Student: How does a nanobody grip a surface where greasy side chains lie beside positive charges? The target is a bacterial protein containing an L,D-transpeptidase catalytic domain.

Target sequence: MASANITLNARKNCPRAPHQGCWGSTAFGFLKFGSHTVPVTASGNRSYNMDVTLKASDCYLNKRSTEFNVDMPYAVGPIEWKTGVYVHQYPMMCSAGCIHLNPGDARAFHDWVKQNAPVRLIVKSTF

Starting nanobody: QVQLQESGGGLVQAGGSLRLSCAVSGSSFIILATDWYRQAPGKQRELVASLEIYGITNYADSVKGRFTITRDNAKNTVYLQMNSLKPEDTAVYYCHALVLILTEEPEIDDYWGQGTQVTVSS

Backbone model:
Amino acid sequence: MASANITLNARKNCPRAPHQGCWGSTAFGFLKFGSHTVPVTASGNRSYNMDVTLKASDCYLNKRSTEFNVDMPYAVGPIEWKTGVYVHQYPMMCSAGCIHLNPGDARAFHDWVKQNAPVRLIVKSTF
Amino acid sequence: QVQLQESGGGLVQAGGSLRLSCAVSGSSFIILATDWYRQAPGKQRELVASLEIYGITNYADSVKGRFTITRDNAKNTVYLQMNSLKPEDTAVYYCHALVLILTEEPEIDDYWGQGTQVTVSS
Repeated sequence: MASANITLNARKNCPRAPHQGCWGSTAFGFLKFGSHTVPVTASGNRSYNMDVTLKASDCYLNKRSTEFNVDMPYAVGPIEWKTGVYVHQYPMMCSAGCIHLNPGDARAFHDWVKQNAPVRLIVKSTF
Repeated sequence: QVQLQESGGGLVQAGGSLRLSCAVSGSSFIILATDWYRQAPGKQRELVASLEIYGITNYADSVKGRFTITRDNAKNTVYLQMNSLKPEDTAVYYCHALVLILTEEPEIDDYWGQGTQVTVSS
């Protein structure tokens, strides 16, 4: 089974982002998949501890989050079903919960998961 | 390893301008966020300006409208344009970066420059 890992191990005060309601911390980390290592951002106001098996059907060209009222291009998930948390393309800023990737990185991860499914994704924060 | 080197400080008359530069050098890294801090004698170090990877900026109230943080990604260099300088802006200015190190065991760490003196005469 192919695997990918997200480690979130740094936080920085988040500038207020009106559309995200972000006023606490931006979590910073990285995603390892295949031979790639790419930066991610997430919420610094919560911890992450997920271990999920992703299927090809968990990969979306675009997913509308009704919980966060936002489009999520190249979404992979959910990685936390109760809260609708996904890994997706978004500006690299703090979030309410989702994990953000730069545009090229998000597509690469989305396509890699779809091609290599089932994929085990482990997501952990040090905070 | 990653190193930060500030330049562009000096002596300037009140009302004048300076541009500080912070060159980030090293191998296999991605800059996640950059900041400028300053510390005047006898005072605590304070955040002056910040710039995240997306381009979101934040400024101390005392410098809003006068200072601008920018980044040249091709040169891995961060700038602080300081206009309408006041004697109260006199301080040592420090560049700070949050950096992802792309080794076999990736990590994120903070890096600081040595500081550059800015002196604004009345």

Tutor: It has to cover nonpolar surface without stranding charges away from water. All structures and outcomes here are computed, not measured. Numbering is sequential along each chain, with no antibody scheme.

Student: The first round edits the binder's CDR2, where Tyr54 rests on target Pro91 and Met93. What does Tyr54→Asp do to binding?

Tutor: Predicted binding becomes stronger, so the edit is kept. Asp54 forms a salt bridge with target Arg16 and touches Met92, while binder Glu52 gains a bridge to target Lys12. Pairing those charges probably explains the gain.

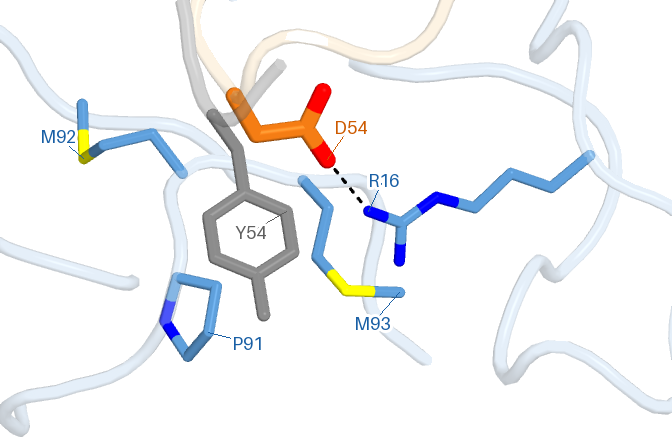
Tyr54→Asp, with the old side chain gray, the new one orange, and target Arg16, Pro91, Met92 and Met93 blue. Here and below, any dashes link polar atoms that lie close in one sampled model; a bond that most other predictions lack is treated as absent in the text.

Student: In CDR3, Leu100 lies against target Phe30 and Pro39. Is Leu100→Arg harmful or helpful?

Tutor: Very harmful, the prediction suggests, and no reliable pose emerges. A charge probably suits this nonpolar patch poorly. We keep only edits that beat the best design so far.

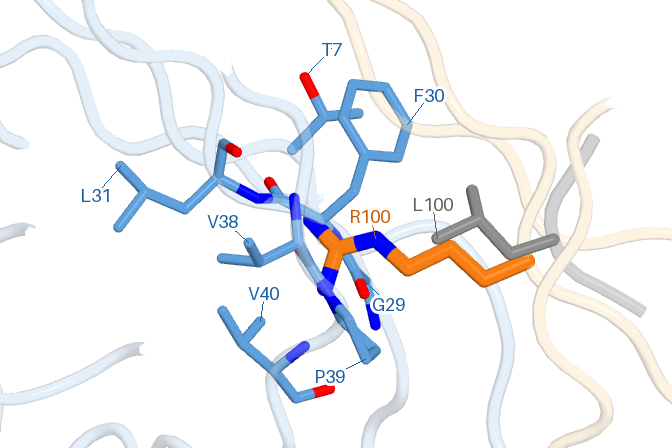
Leu100→Arg laid onto the earlier pose, near target Phe30 and Pro39.

Student: Binder Pro106 touches target Phe30, Lys32 and Thr37. Does Pro106→Trp give the target a stronger partner?

Tutor: No, a far weaker one is predicted, with no dependable placement. The large indole may not fit, and the loop may miss proline's rigidity.

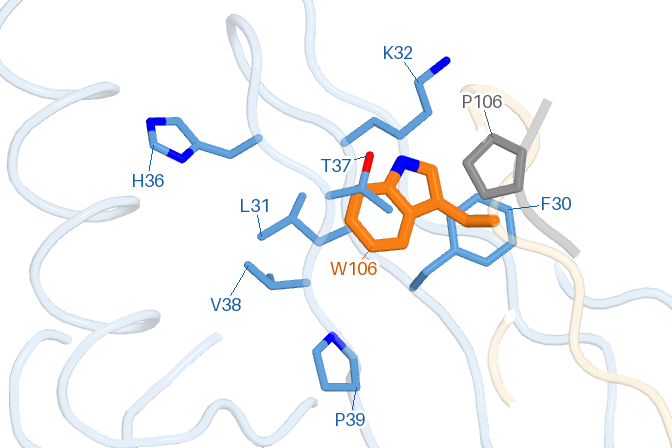
Pro106→Trp laid onto the earlier pose, near target Phe30, Lys32 and Thr37.

Student: Back at Leu100, on target Phe30 and Pro39, what follows from Leu100→Asp?

Tutor: Modelled binding becomes much weaker, and the pose is uncertain. Both charges fail here, plausibly because burying either costs hydration and sacrifices leucine's packing.

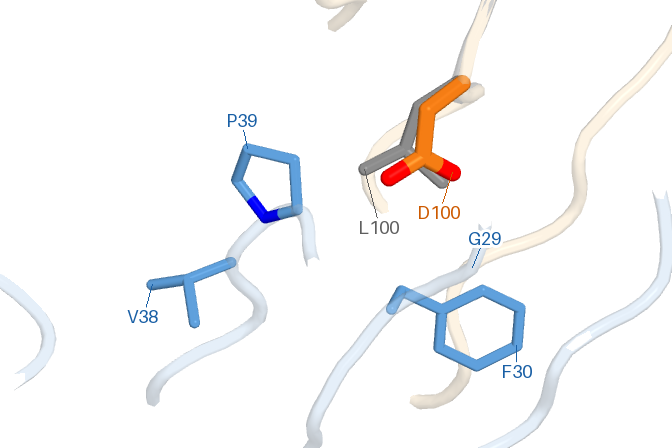
Leu100→Asp laid onto the earlier pose, near target Phe30 and Pro39.

Student: Does Pro106→Arg, replacing the ring against target Phe30, Lys32 and Thr37, help or harm?

Tutor: It is predicted to harm greatly, leaving no trustworthy contacts. Repulsion from target Lys32 could contribute, but tryptophan also fails, which points to the loss of proline's compact shape.

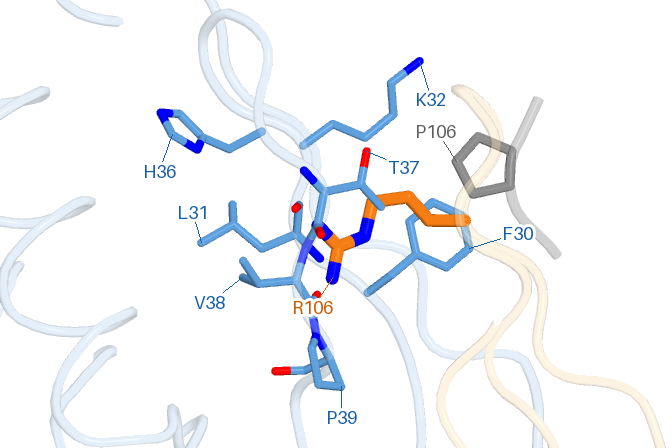
Pro106→Arg laid onto the earlier pose, near target Phe30, Lys32 and Thr37.

Student: Binder Glu52 pairs with target Lys12 and touches Pro15. Does Glu52→Asp make a stronger partner?

Tutor: No, a weaker one in the prediction. Asp52 keeps the salt bridge but loses target Pro15, so glutamate's extra methylene seems to supply useful packing.

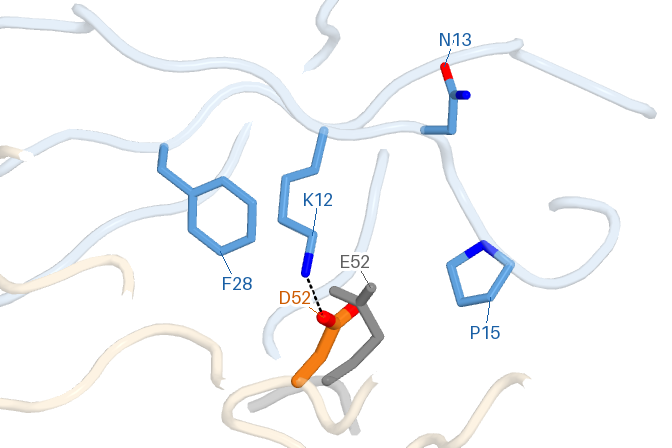
Glu52→Asp beside target Lys12 and Pro15.

Student: What is the consequence of Leu100→Val, at the contact with target Phe30 and Pro39?

Tutor: Computed binding becomes much weaker, without a credible pose. Being nonpolar is apparently not enough: valine is shorter, branches nearer the backbone, and may not reach the patch.

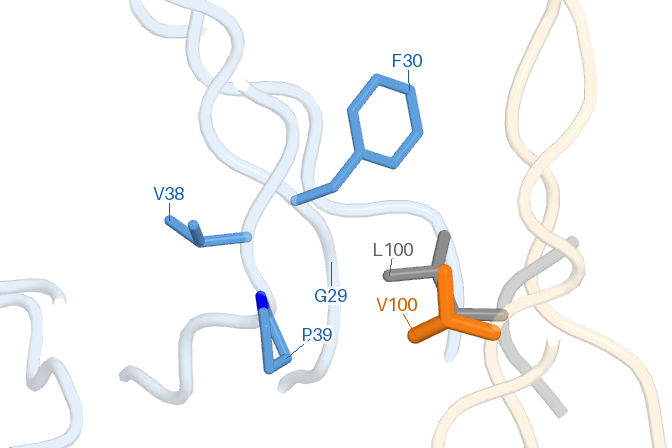
Leu100→Val beside target Phe30 and Pro39.

Student: Binder Ile108 covers target Ala10, Phe28, Gly29 and Phe30. Is Ile108→Leu harmful or helpful?

Tutor: Neither, by the prediction, so isoleucine stays. Leu108 trades target Ala10 for packing and a backbone hydrogen bond with Asn9, while binder Glu52 loses its salt bridge. These changes may cancel.

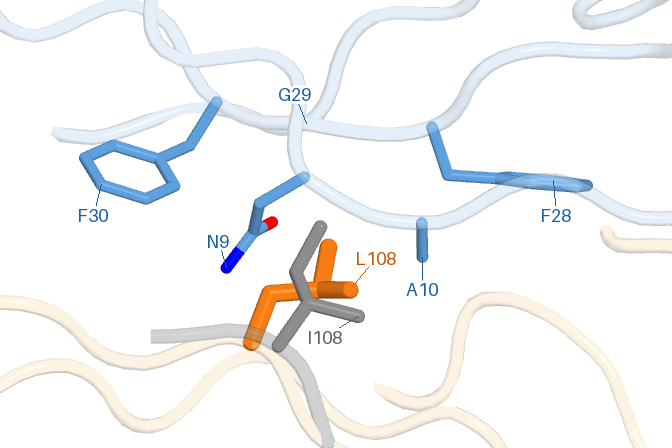
Ile108→Leu beside target Asn9, Ala10, Phe28 and Phe30.

Student: Binder Ser50 only grazes target Lys12. Would Ser50→Tyr give a stronger partner than the best design so far?

Tutor: No, a far weaker one is expected, and its placement is unresolved. A ring may crowd the neighborhood of target Lys12, since light contact need not mean spare room.

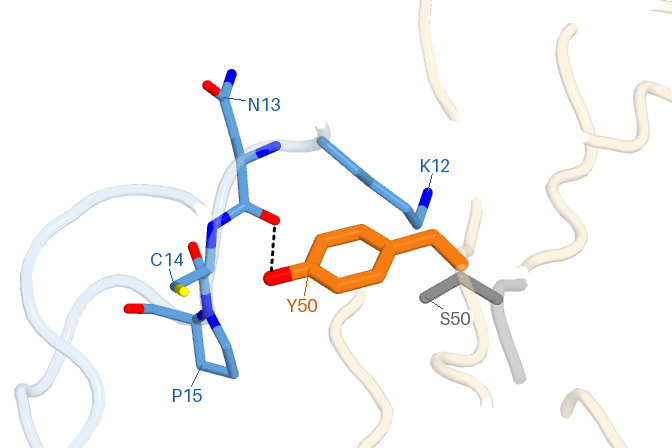
Ser50→Tyr beside target Lys12, Asn13 and Pro15.

Student: How does Ile108→Asn affect binding, given isoleucine's seat on target Ala10 and Phe28 through Phe30?

Tutor: Predicted binding becomes far weaker, with no convincing pose. Leucine is tolerated and the similarly sized amide is not, suggesting that this position needs hydrocarbon.

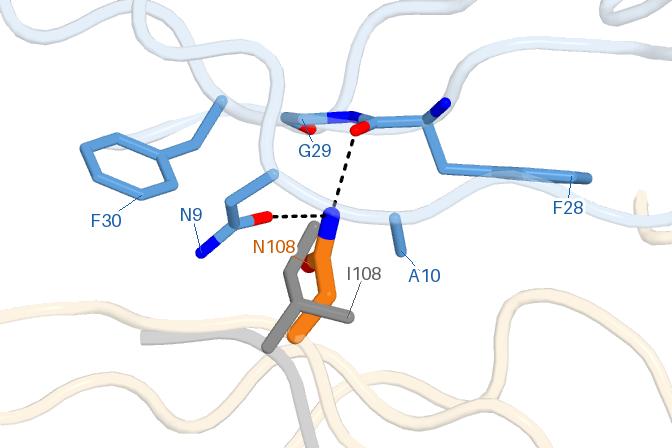
Ile108→Asn beside target Ala10, Phe28 and Phe30.

Student: Binder Leu102 leans on target Thr37. Does Leu102→Phe hurt or help?

Tutor: It hurts badly in the prediction. The flat, broader ring may fit poorly, but there are no reliable contacts to explain the result.

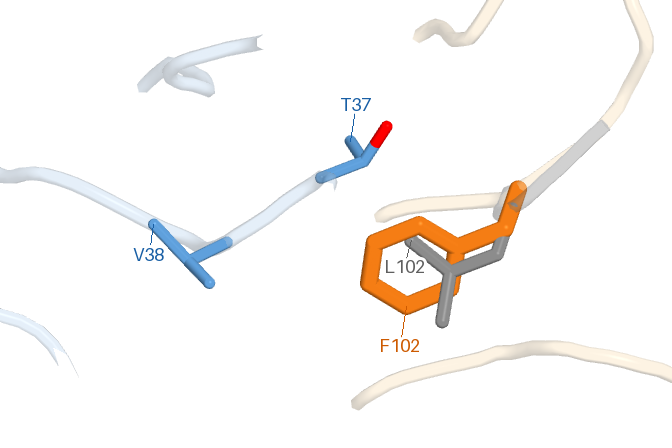
Leu102→Phe beside target Thr37 and Val38.

Student: Binder Ile56 currently touches target Arg16. Does Ile56→Phe offer a stronger partner?

Tutor: Yes, a stronger one is predicted, and Phe56 joins Asp54 in the best design so far. It contacts both Pro15 and Arg16 on the target. Aromatic faces pack well against proline and arginine, which may explain the benefit.

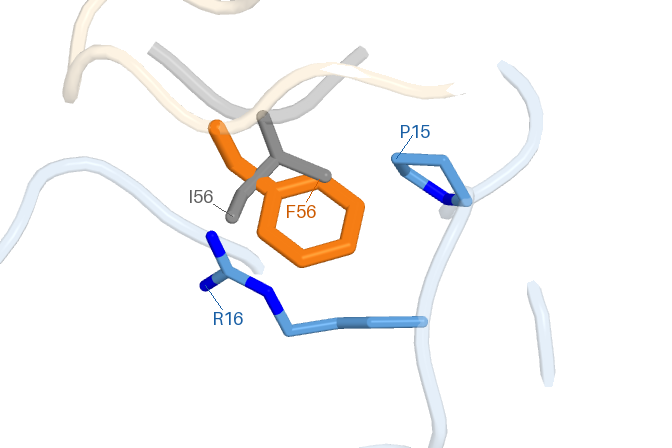
Ile56→Phe beside target Pro15 and Arg16.

Student: Binder Glu107 just brushes target Asn9 and Phe30. What does Glu107→Thr change?

Tutor: Modelled binding is essentially unchanged, so glutamate stays. Threonine skims the same residues, suggesting that this side chain contributes little.

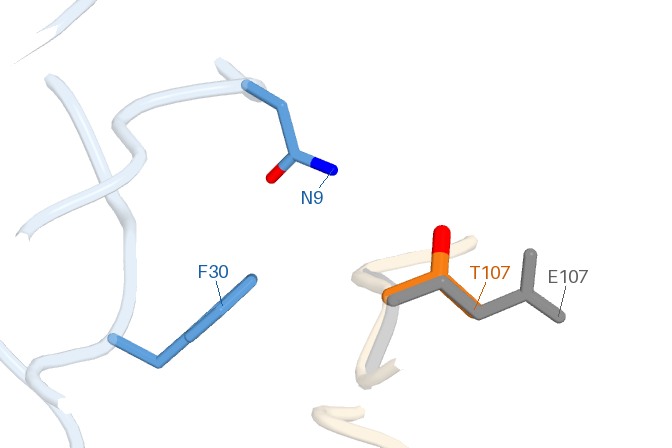
Glu107→Thr beside target Asn9 and Phe30.

Student: With binder Phe56 on target Pro15 and Arg16, is Phe56→Tyr harmful or helpful?

Tutor: Apparently neither, as computed, and phenylalanine remains. Tyr56 retains target Arg16 but not Pro15, and binder Leu32 loses target Pro39. An aromatic ring may matter more than its exact contacts.

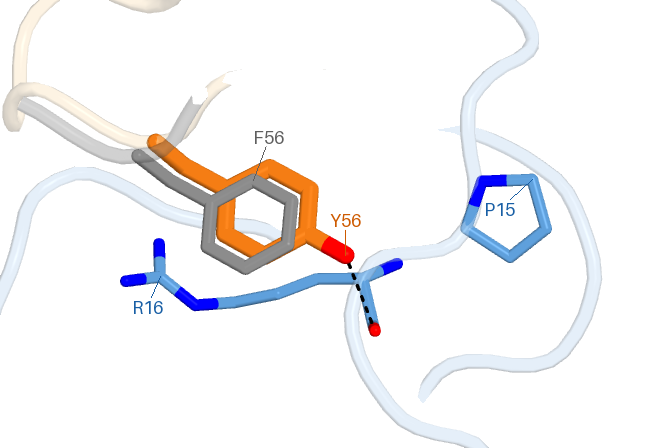
Phe56→Tyr beside target Pro15 and Arg16.

Student: Does Leu100→Phe, where leucine meets target Phe30 and Pro39, yield a stronger partner?

Tutor: No, a much weaker one is predicted. The ring keeps those contacts and adds target Thr37 and Val38. However, binder Leu32, Asp54 and Leu102 lose target Pro39, Met92 and Thr37, respectively. The added bulk seems to disrupt packing elsewhere.

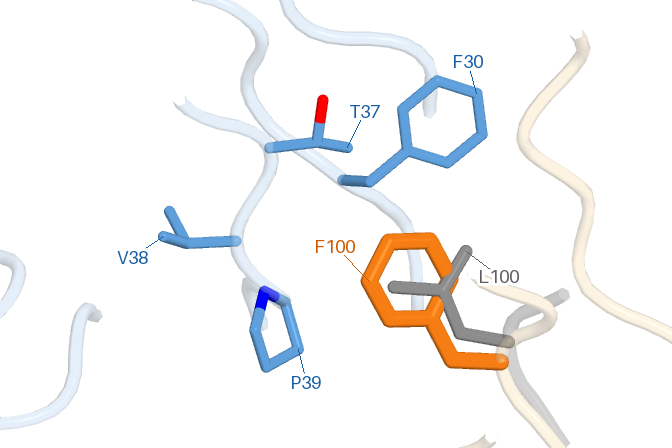
Leu100→Phe beside target Phe30, Thr37, Val38 and Pro39.

Student: What happens when Phe56→Pro removes the aromatic ring from target Pro15 and Arg16?

Tutor: Expected binding becomes weaker. Pro56 touches target His19 instead. Binder Glu52 leaves target Lys12 and Pro15 for Phe28 and a hydrogen bond to Thr26. Binder Asp54 gains a backbone hydrogen bond with target Met92, and binder Leu32 loses target Pro39. The new contacts probably cannot repay the lost ring and salt bridge.

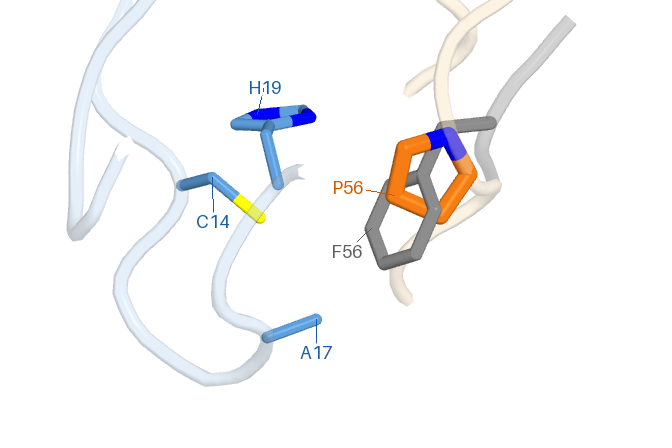
Phe56→Pro, with the old binder laid onto the new pose, near target Cys14, Ala17 and His19.

Student: Binder Asp54 pairs with target Arg16 and touches Pro91 and Met92. Is Asp54→Phe helpful or harmful?

Tutor: Very harmful, according to the prediction. Phe54 retains only target Met92, and binder Phe56 exchanges target Arg16 for Met93. Binder Glu52 loses its salt bridge, and binder Ile108 loses target Ala10. Aspartate outperforms both aromatic residues here, so its charge probably anchors the loop.

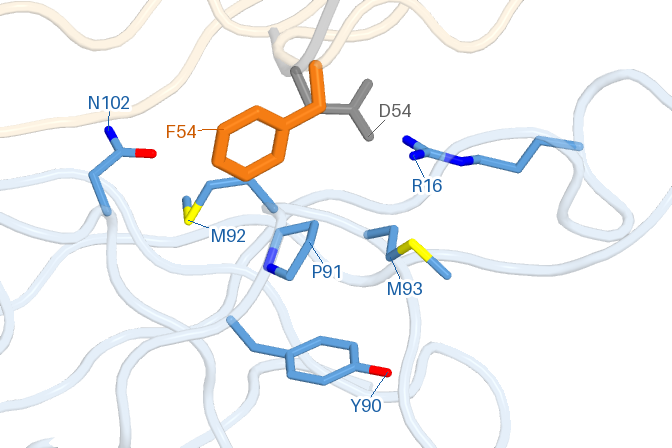
Asp54→Phe beside target Arg16, Pro91, Met92 and Met93.

Student: Binder Ile53 sits against target Met92. Does Ile53→Pro give the target a stronger partner?

Tutor: Yes, a stronger one as modelled, and the edit is kept. Pro53 holds target Met92 and also reaches Phe28. Its ring may add packing while steadying the loop between the acidic residues on either side.

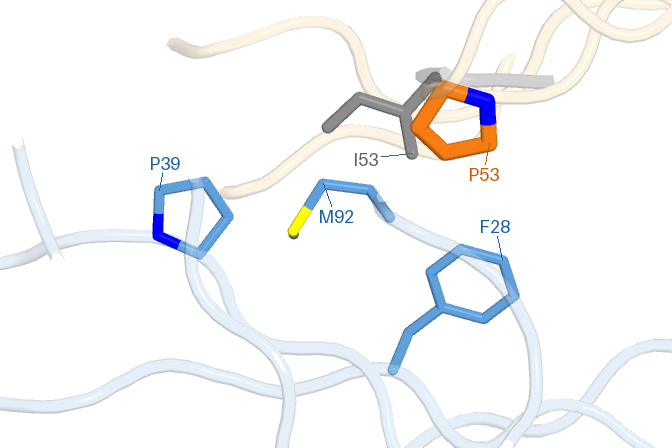
Ile53→Pro beside target Phe28, Pro39 and Met92.

Student: Which design comes out best overall?

Tutor: The one carrying Tyr54→Asp, Ile56→Phe and Ile53→Pro, all in CDR2. It is predicted to bind far better than the starting nanobody, with a confidently modelled interface.

Final sequence: QVQLQESGGGLVQAGGSLRLSCAVSGSSFIILATDWYRQAPGKQRELVASLEPDGFTNYADSVKGRFTITRDNAKNTVYLQMNSLKPEDTAVYYCHALVLILTEEPEIDDYWGQGTQVTVSS

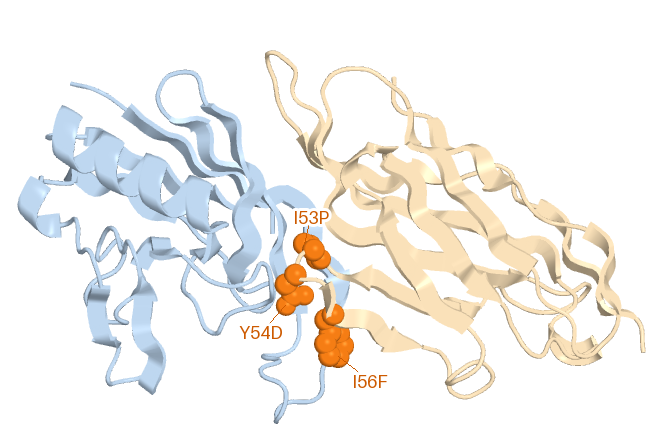
The final complex, with the target pale blue, the binder pale orange, and binder Pro53, Asp54 and Phe56 as orange spheres.

Student: So what does this target want from a binder?

Tutor: The predictions favor acids facing its positive charges: binder Asp35 and Glu52 at target Lys12, and binder Asp54 at target Arg16. Around these, they favor proline at binder position 53, against target Phe28 and Met92, and an aromatic ring at 56, beside target Arg16.

Along the target's strands, they favor closely fitted nonpolar side chains from CDR3: Leu100 on target Phe30 and Pro39, Leu102 and Pro106 by target Thr37, and isoleucine or leucine at 108 over target Phe28.

In the binder, they argue against charge or a change of size at 100, bulky replacements at 50, 102 or 106, a polar amide at 108, a shorter acid at 52, an aromatic ring at 54 and proline at 56.